# A minibinder at the helix and strand of a BolA protein

The surface of interest on this target, a BolA family transcriptional regulator from Acetobacteraceae, is a helix and the β-strand beside it. Arginines, histidines and aliphatic side chains sit close together here, making a patch that is both basic and partly hydrophobic.

The target sequence is: MNNNSTRADRIREILERELAPTHLEIHDDSARHAHHASAKALGQGGETHFNVAVTSARFDGLGRIARHRLVNTLLAPEFESGLHALSLVLEAEESV

The 84-residue minibinder starts as: GRRVTATARSDSTPDLTEPFFLELDIPELGADPVALFFPTRVTVENGNTIVDAKAILQDLETDVRVKSARFDVNTGRVELELED

The two are predicted to dock like this:
Amino acid sequence: MNNNSTRADRIREILERELAPTHLEIHDDSARHAHHASAKALGQGGETHFNVAVTSARFDGLGRIARHRLVNTLLAPEFESGLHALSLVLEAEESV
Amino acid sequence: GRRVTATARSDSTPDLTEPFFLELDIPELGADPVALFFPTRVTVENGNTIVDAKAILQDLETDVRVKSARFDVNTGRVELELED
């Protein structure tokens, strides 16, 4: 069986499983950054830059750094396999 | 590389033996990114704890890459050397 999942698909699966979000948006922004020489030098052709928005009760009571730490820990395998840049909007279910 | 000065916002001292996150204010970039630091050396200089590190900036509109970072834990001052 071929492994043909995209990084976006894997990120979605991880975040849905671990954070049970009420809102989840994932945007592969790699094309906007394709002009960077280092992105092309990596030989990946894409899937390196992502904008991710998550609303989850798992963020309740957490400050910005703690939310980033949680998400970065969950996505560590993707950073190891080529995820380069991440922009996050992480909202709690409590009023922001 | 271009050098910029940032200020770290921190309510507590991070564990310097493993990667840690800081909120940075970087006036020269007009931005307040989150930075992930990977410490490479920790020293004491004139009573201040100084961390040399690799760093990754998150939450920027542009892909800004850091060649090296130096964080003074006591003052919150961060010096970043940016890649061209």

All structures and binding effects here, however plausible, are computed rather than measured. Each trial modifies the parent sequence, meaning the best design so far, and is compared with it.

## The binder's sheet and loops

Trial 1 makes F21G in the binder's second strand. The starting design has no reliable placement on the target, so F21 has no contacts to assign. The variant ranks worse and is also unplaced. Glycine generally destabilizes strands, which may contribute.

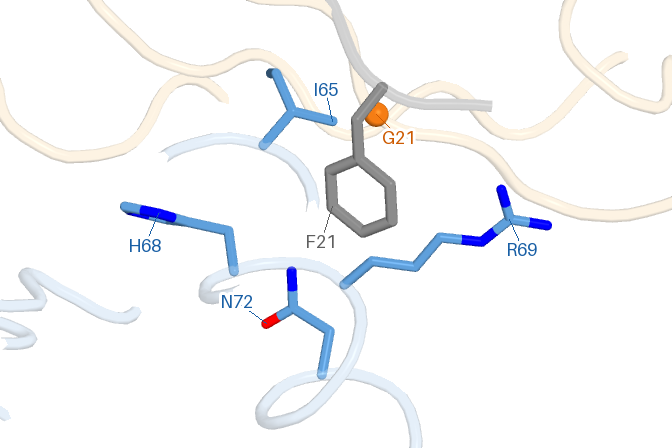
F21G near target I65, H68, R69 and N72, with the old side chain gray, the new residue orange and target residues blue. Each close-up shows one of several predicted models, with close polar atoms joined by dashes; a bond that most other predictions lack is treated as absent in the text.

Trial 2 combines V34Q in the third strand with the loop substitutions T62L and R65H, again without known partners. The result is a poorer predicted binder, with no dependable contacts to explain why.

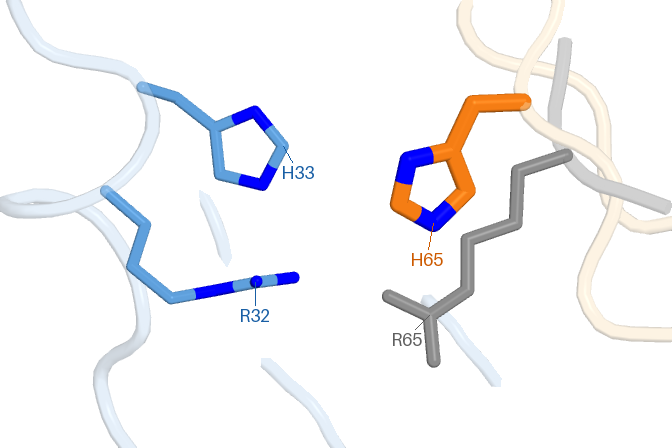
R65H near target R32 and H33, with the old binder superposed on the new pose.

Trial 3 changes two acidic residues of undefined contacts, through D59Y in the fourth strand and E61Q just beyond it. It ranks worse and still finds no clear site, so shedding these charges is not sufficient.

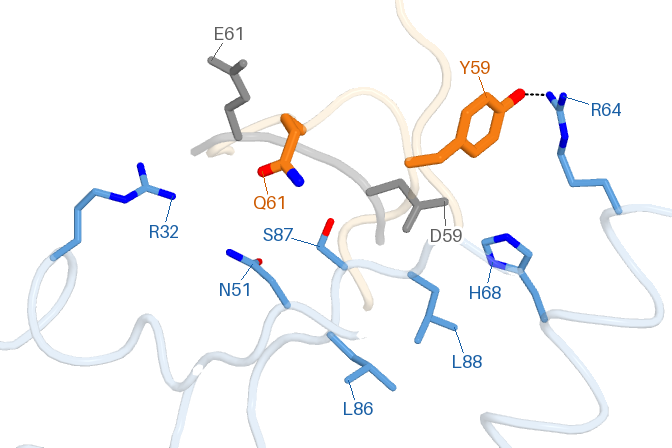
D59Y and E61Q with target R32, R64, H68 and L86 to L88.

Trial 4 applies E23I in the second strand, D59S in the fourth and E83D near the C-terminus to the same unplaced parent. The modelled interface improves greatly, and this becomes the parent sequence. The binder now docks, with I23 against target I65 and S59 grazing target S87, while D83 makes no lasting contact. A new hydrophobic contact and a small neutral residue at 59 could both help, but their effects cannot be separated.

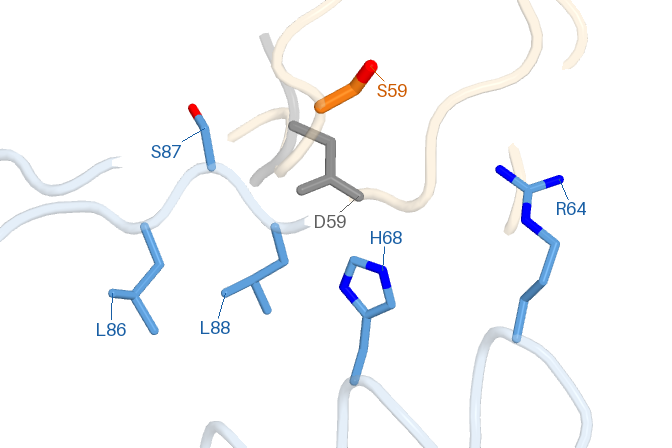
D59S with target R64, H68 and L86 to L88.

## The helix face and its flanking arginines

Trial 5 pairs R9Q with F21I. Binder R9, in the first strand, lies near the like-charged target R64, and F21 rests on target I65, H68, R69 and N72. The variant ranks far worse and loses its defined placement. Any relief of repulsion is probably outweighed by losing the broad aromatic ring.

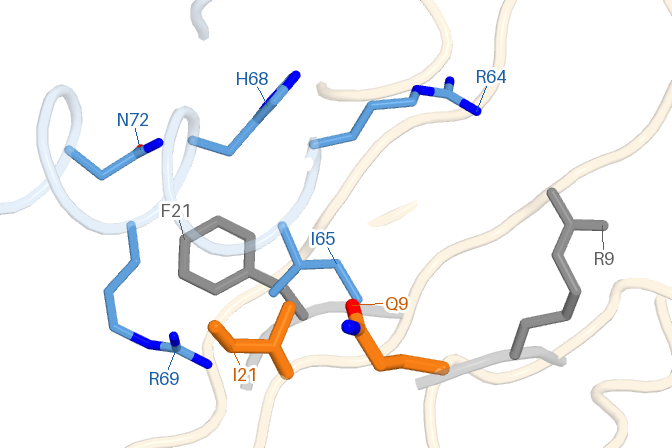
F21I and R9Q overlaid on the parent pose, near target R64, I65, H68, R69 and N72.

Trial 6 makes V34M and D63Y. Binder V34 sits against target R64 and H68, while loop residue D63 forms a salt bridge with target R32, close to the acidic target D29. The modelled interface deteriorates sharply, leaving no reliable docking. Either the longer methionine or the loss of the salt bridge could be responsible.

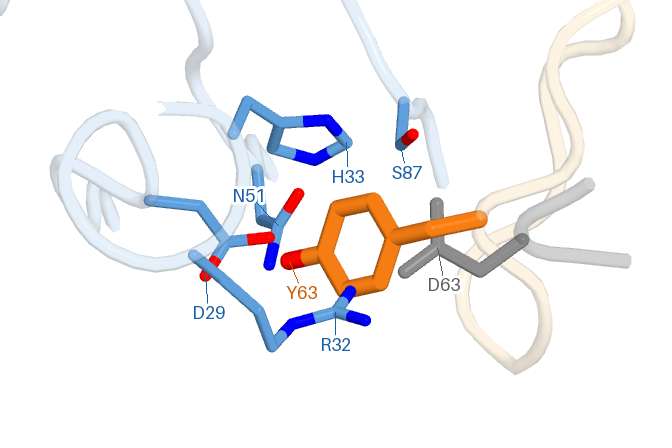
D63Y overlaid on the parent pose, near target D29, R32 and H33.

## The strand pairing and the neighbouring sheet

Trial 7 tests L57S in the fourth strand, where the leucine only brushes target L86. This is a far poorer predicted binder, with no settled position. So light a contact hardly explains the loss; the leucine may also support the binder's own strand.

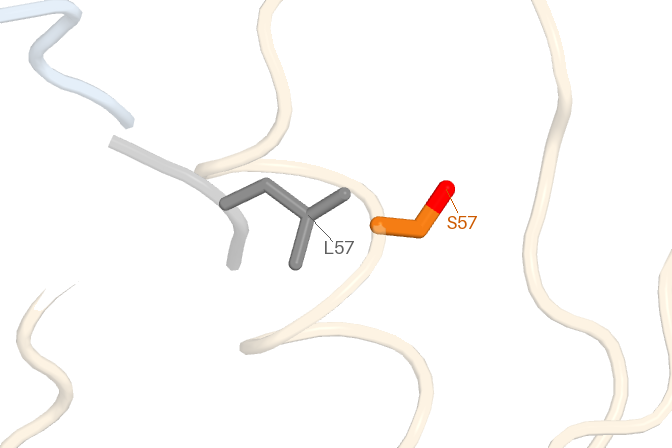
L57S overlaid on the parent pose.

Trial 8 introduces Q58D and S59D. Binder Q58 hydrogen-bonds to target H68 and N72 and pairs its backbone with target L88, while S59 lightly meets target S87. The design ranks far worse and its docking becomes uncertain. Aspartate is a poor strand former, and two in a row plausibly disrupt the pairing.

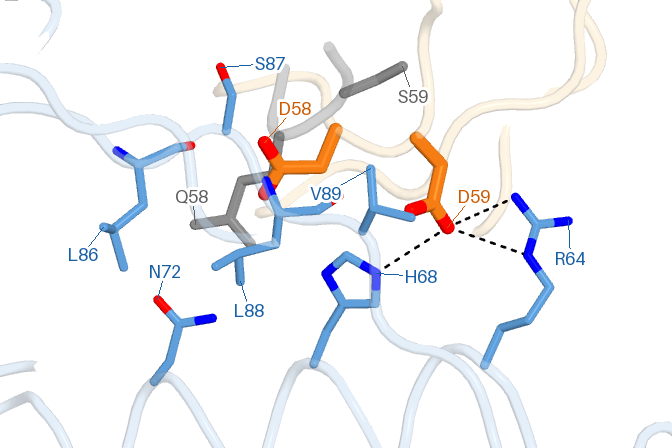
Q58D and S59D with target H68, N72 and L86 to V89.

Trial 9 makes F38R, at a third-strand position with no persistent target contact. The modelled interface improves, and the substitution joins the parent sequence. R38 has no regular partner either, but the binder shifts. Its V34 gains target I65, its L36 reaches target N72, and its I56 pairs backbones with target L86. In exchange, F21 leaves target N72 and Q58 loses its hydrogen bonds to target H68 and N72. The benefit seems indirect, and the contacts do not reveal what drives the shift.

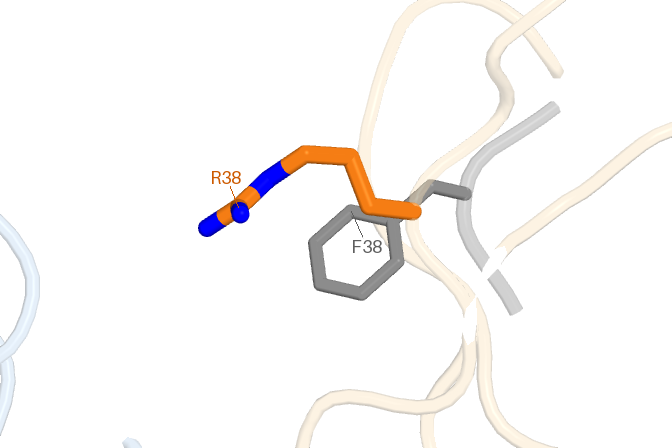
F38R on the binder's third strand.

Trial 10 combines F21R and Q58V. F21 now covers target I65, H68 and R69, and the Q58 backbone bonds to target L86 and L88. The variant is a much poorer predicted binder and cannot be placed reliably. An arginine facing target R69 is a likely liability, although the valine may contribute.

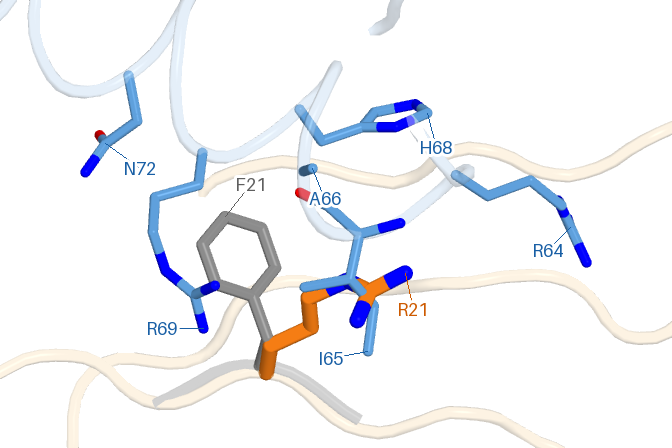
F21R overlaid on the parent pose, near target R64, I65, H68 and R69.

Trial 11 brings I56V, L57K and D83Y. Binder I56 pairs with target L86, L57 now nestles among target H68, N72, L86 and L88, and D83 hydrogen-bonds to target H33. It ranks far worse, with no convincing complex. Placing a charge against two leucines is the most obvious suspect of the three.

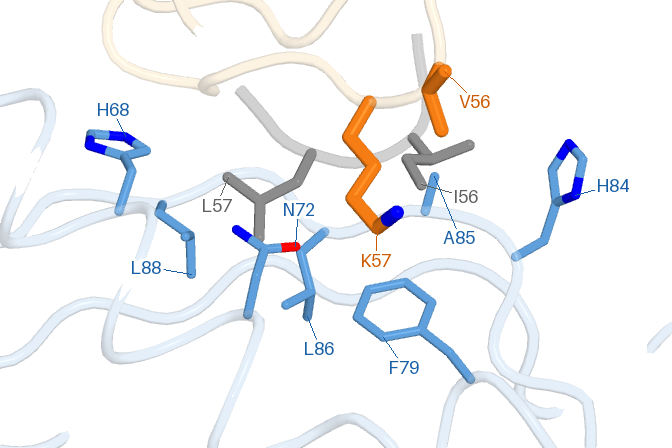
L57K and I56V with target H68, N72, F79, L86 and L88.

Trial 12 makes F21N and L36V, changing the ring on target I65, H68 and R69 and the leucine on target N72. The modelled interface deteriorates severely and the binder's position is no longer defined. Both replacements are smaller, so they probably cover less of the helix.

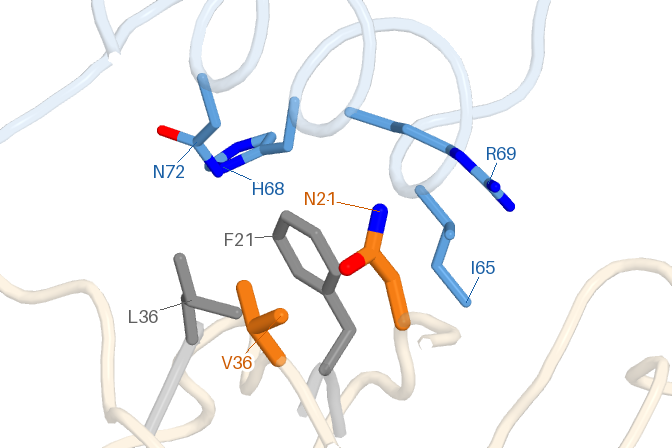
F21N and L36V with target I65, H68, R69 and N72.

Trial 13 is R9K, at a position that has no consistent target partner in this parent. The ranking is essentially unchanged, and the parent sequence is retained. K9 likewise stays out of contact and preserves the charge. Binder R65 loses hydrogen bonds to target N51 and S87, suggesting that these matter little.

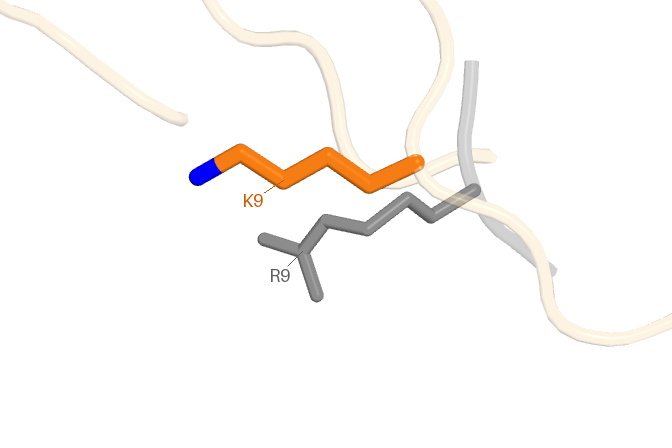
R9K on the binder's first strand.

## Along the fourth strand

Trial 14 pairs L57P with S59D. L57 contacts target H68, N72, L86 and L88, and S59 now leans on target H68. This ranks far worse, without a trustworthy docked arrangement. Proline lacks an amide hydrogen and distorts strands, while aspartate may again be unsuitable at 59.

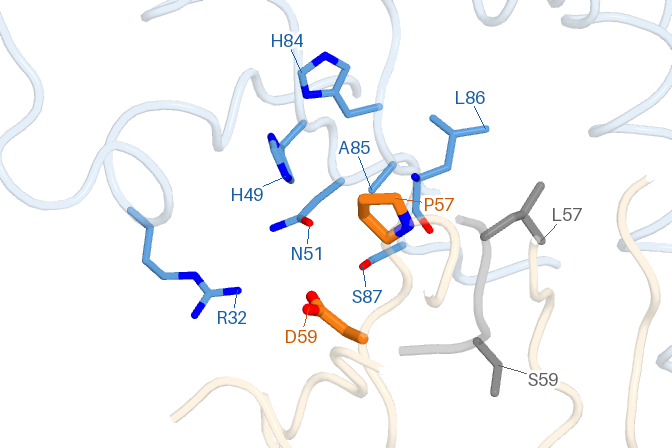
S59D and L57P overlaid on the parent pose, with target R32 and H84 to S87.

Trial 15 makes A55V and L60A. A55 has no stable target contact, whereas L60, just past the strand, touches target S87 and bonds through its backbone to target L88. The result is a better predicted binder, and both substitutions are carried forward. A60 keeps both interactions, V55 gains none, and binder R65 loses its bond to target N51. The contacts do not explain the gain, though valine's preference for strands may help.

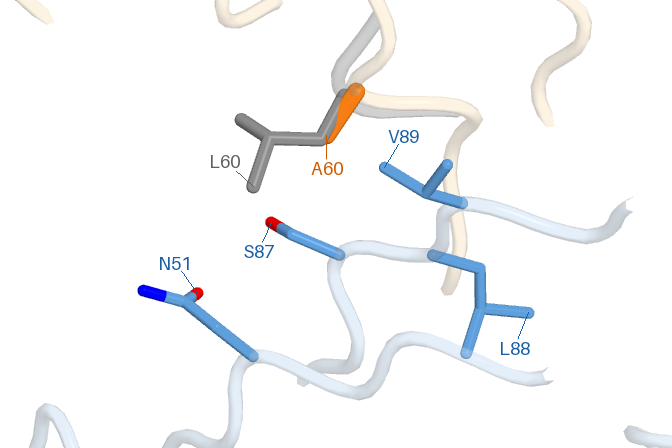
L60A with target N51, S87, L88 and V89.

Trial 16 tests S59Y, replacing the serine against target H68. The modelled interface deteriorates greatly. Y59 only skims target S87 and L88, and the binder moves. Its F21 and V34 lose target I65, and its I56 unpairs from target L86. F21 regains target N72 and Q58 again bonds to target H68 and N72, largely reversing the shift of trial 9. Tyrosine is probably too bulky for the serine's space.

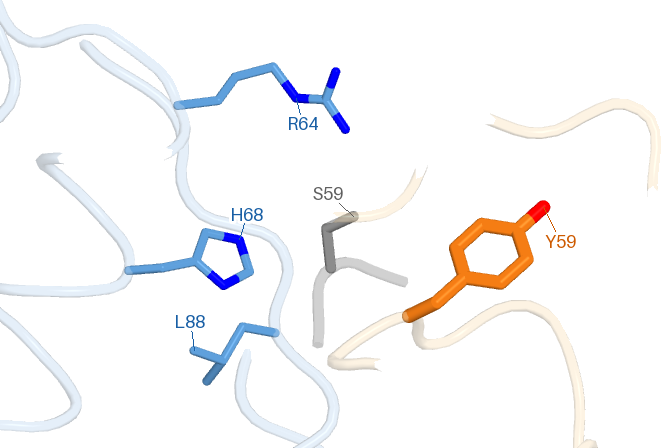
S59Y with target R64, H68 and L88.

## Around target I65 and R69

Trial 17 combines D11F and L57E. Binder loop residue D11 lies against target I65 and forms a salt bridge with target R69, while L57 sits between the target's helix and strand. The variant ranks far worse and has no clear binding mode. Removing the salt bridge and putting a charge in the leucine's site could each be costly.

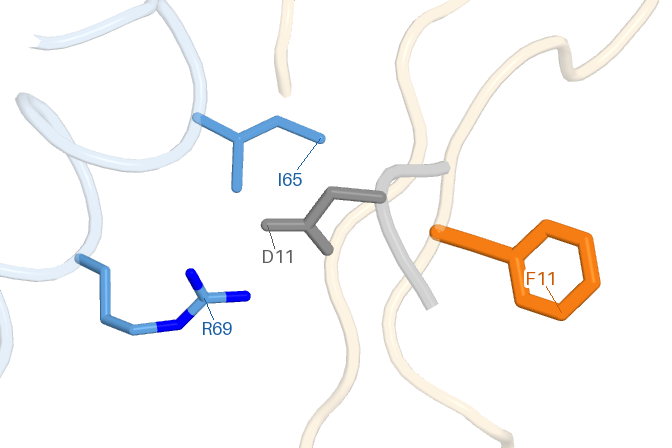
D11F overlaid on the parent pose, near target I65 and R69.

Trial 18 makes F21V and R65S. F21 spans target I65, H68 and R69, and binder R65 lies near the similarly charged target R32. This is a poorer predicted binder, though it stays docked. V21 keeps target I65 and R69 but misses H68, binder V34 loses target I65, and S65 has no lasting partner. Valine seems to replace only part of the ring's surface.

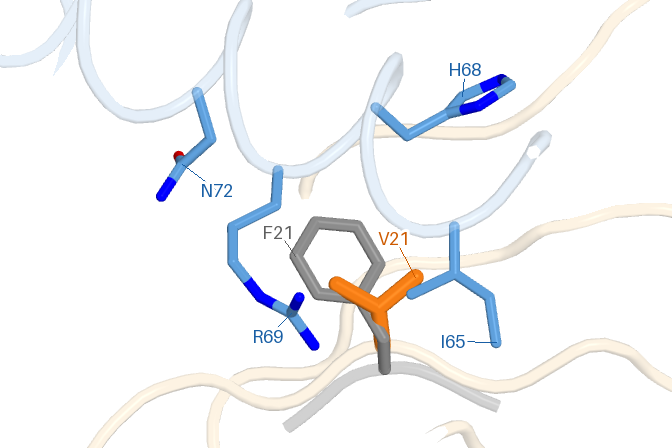
F21V with target I65, H68, R69 and N72.

## The whole interface

The best design comes from trial 15 and carries E23I, F38R, A55V, D59S, L60A and E83D. It ranks far better than the start, and its interface is confidently predicted.

Its sequence is: GRRVTATARSDSTPDLTEPFFLILDIPELGADPVALFRPTRVTVENGNTIVDAKVILQSAETDVRVKSARFDVNTGRVELELDD

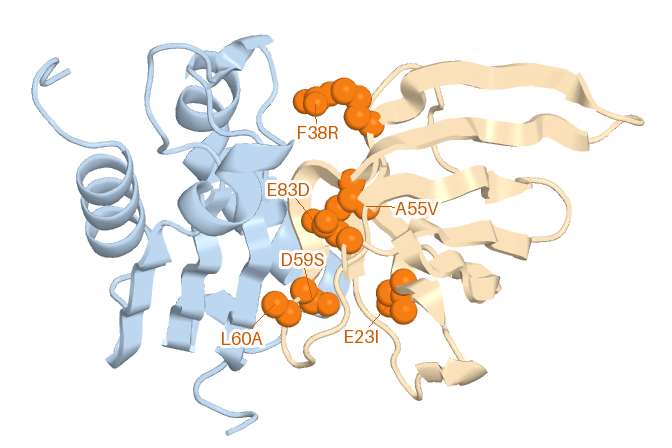
The final complex, with the target pale blue, the binder pale orange and side chains that differ from the start as orange spheres.

The predictions favor a binder that pairs with the target's strand while covering the adjacent helix. The backbones of binder I56, Q58 and A60 bond to target L86 and L88. Between them, a leucine is favored at 57 and a small neutral residue such as serine at 59, while alanine suffices at 60.

On the helix, the favored arrangement is an aromatic ring at binder position 21 across target I65, H68 and R69, supported by aliphatic residues at binder positions 23, 34 and 36. The binder's loop aspartates D11 and D32 meet target R69 and R64, respectively.

The predictions argue most directly against serine at binder position 57 and tyrosine at 59. With less certainty, because the substitutions come in combinations, they also disfavor charge or proline at 57, aspartate at 58 or 59, and smaller or charged replacements for F21. Despite the basic surface, acidic residues appear better placed in the binder's loops than in its pairing strand.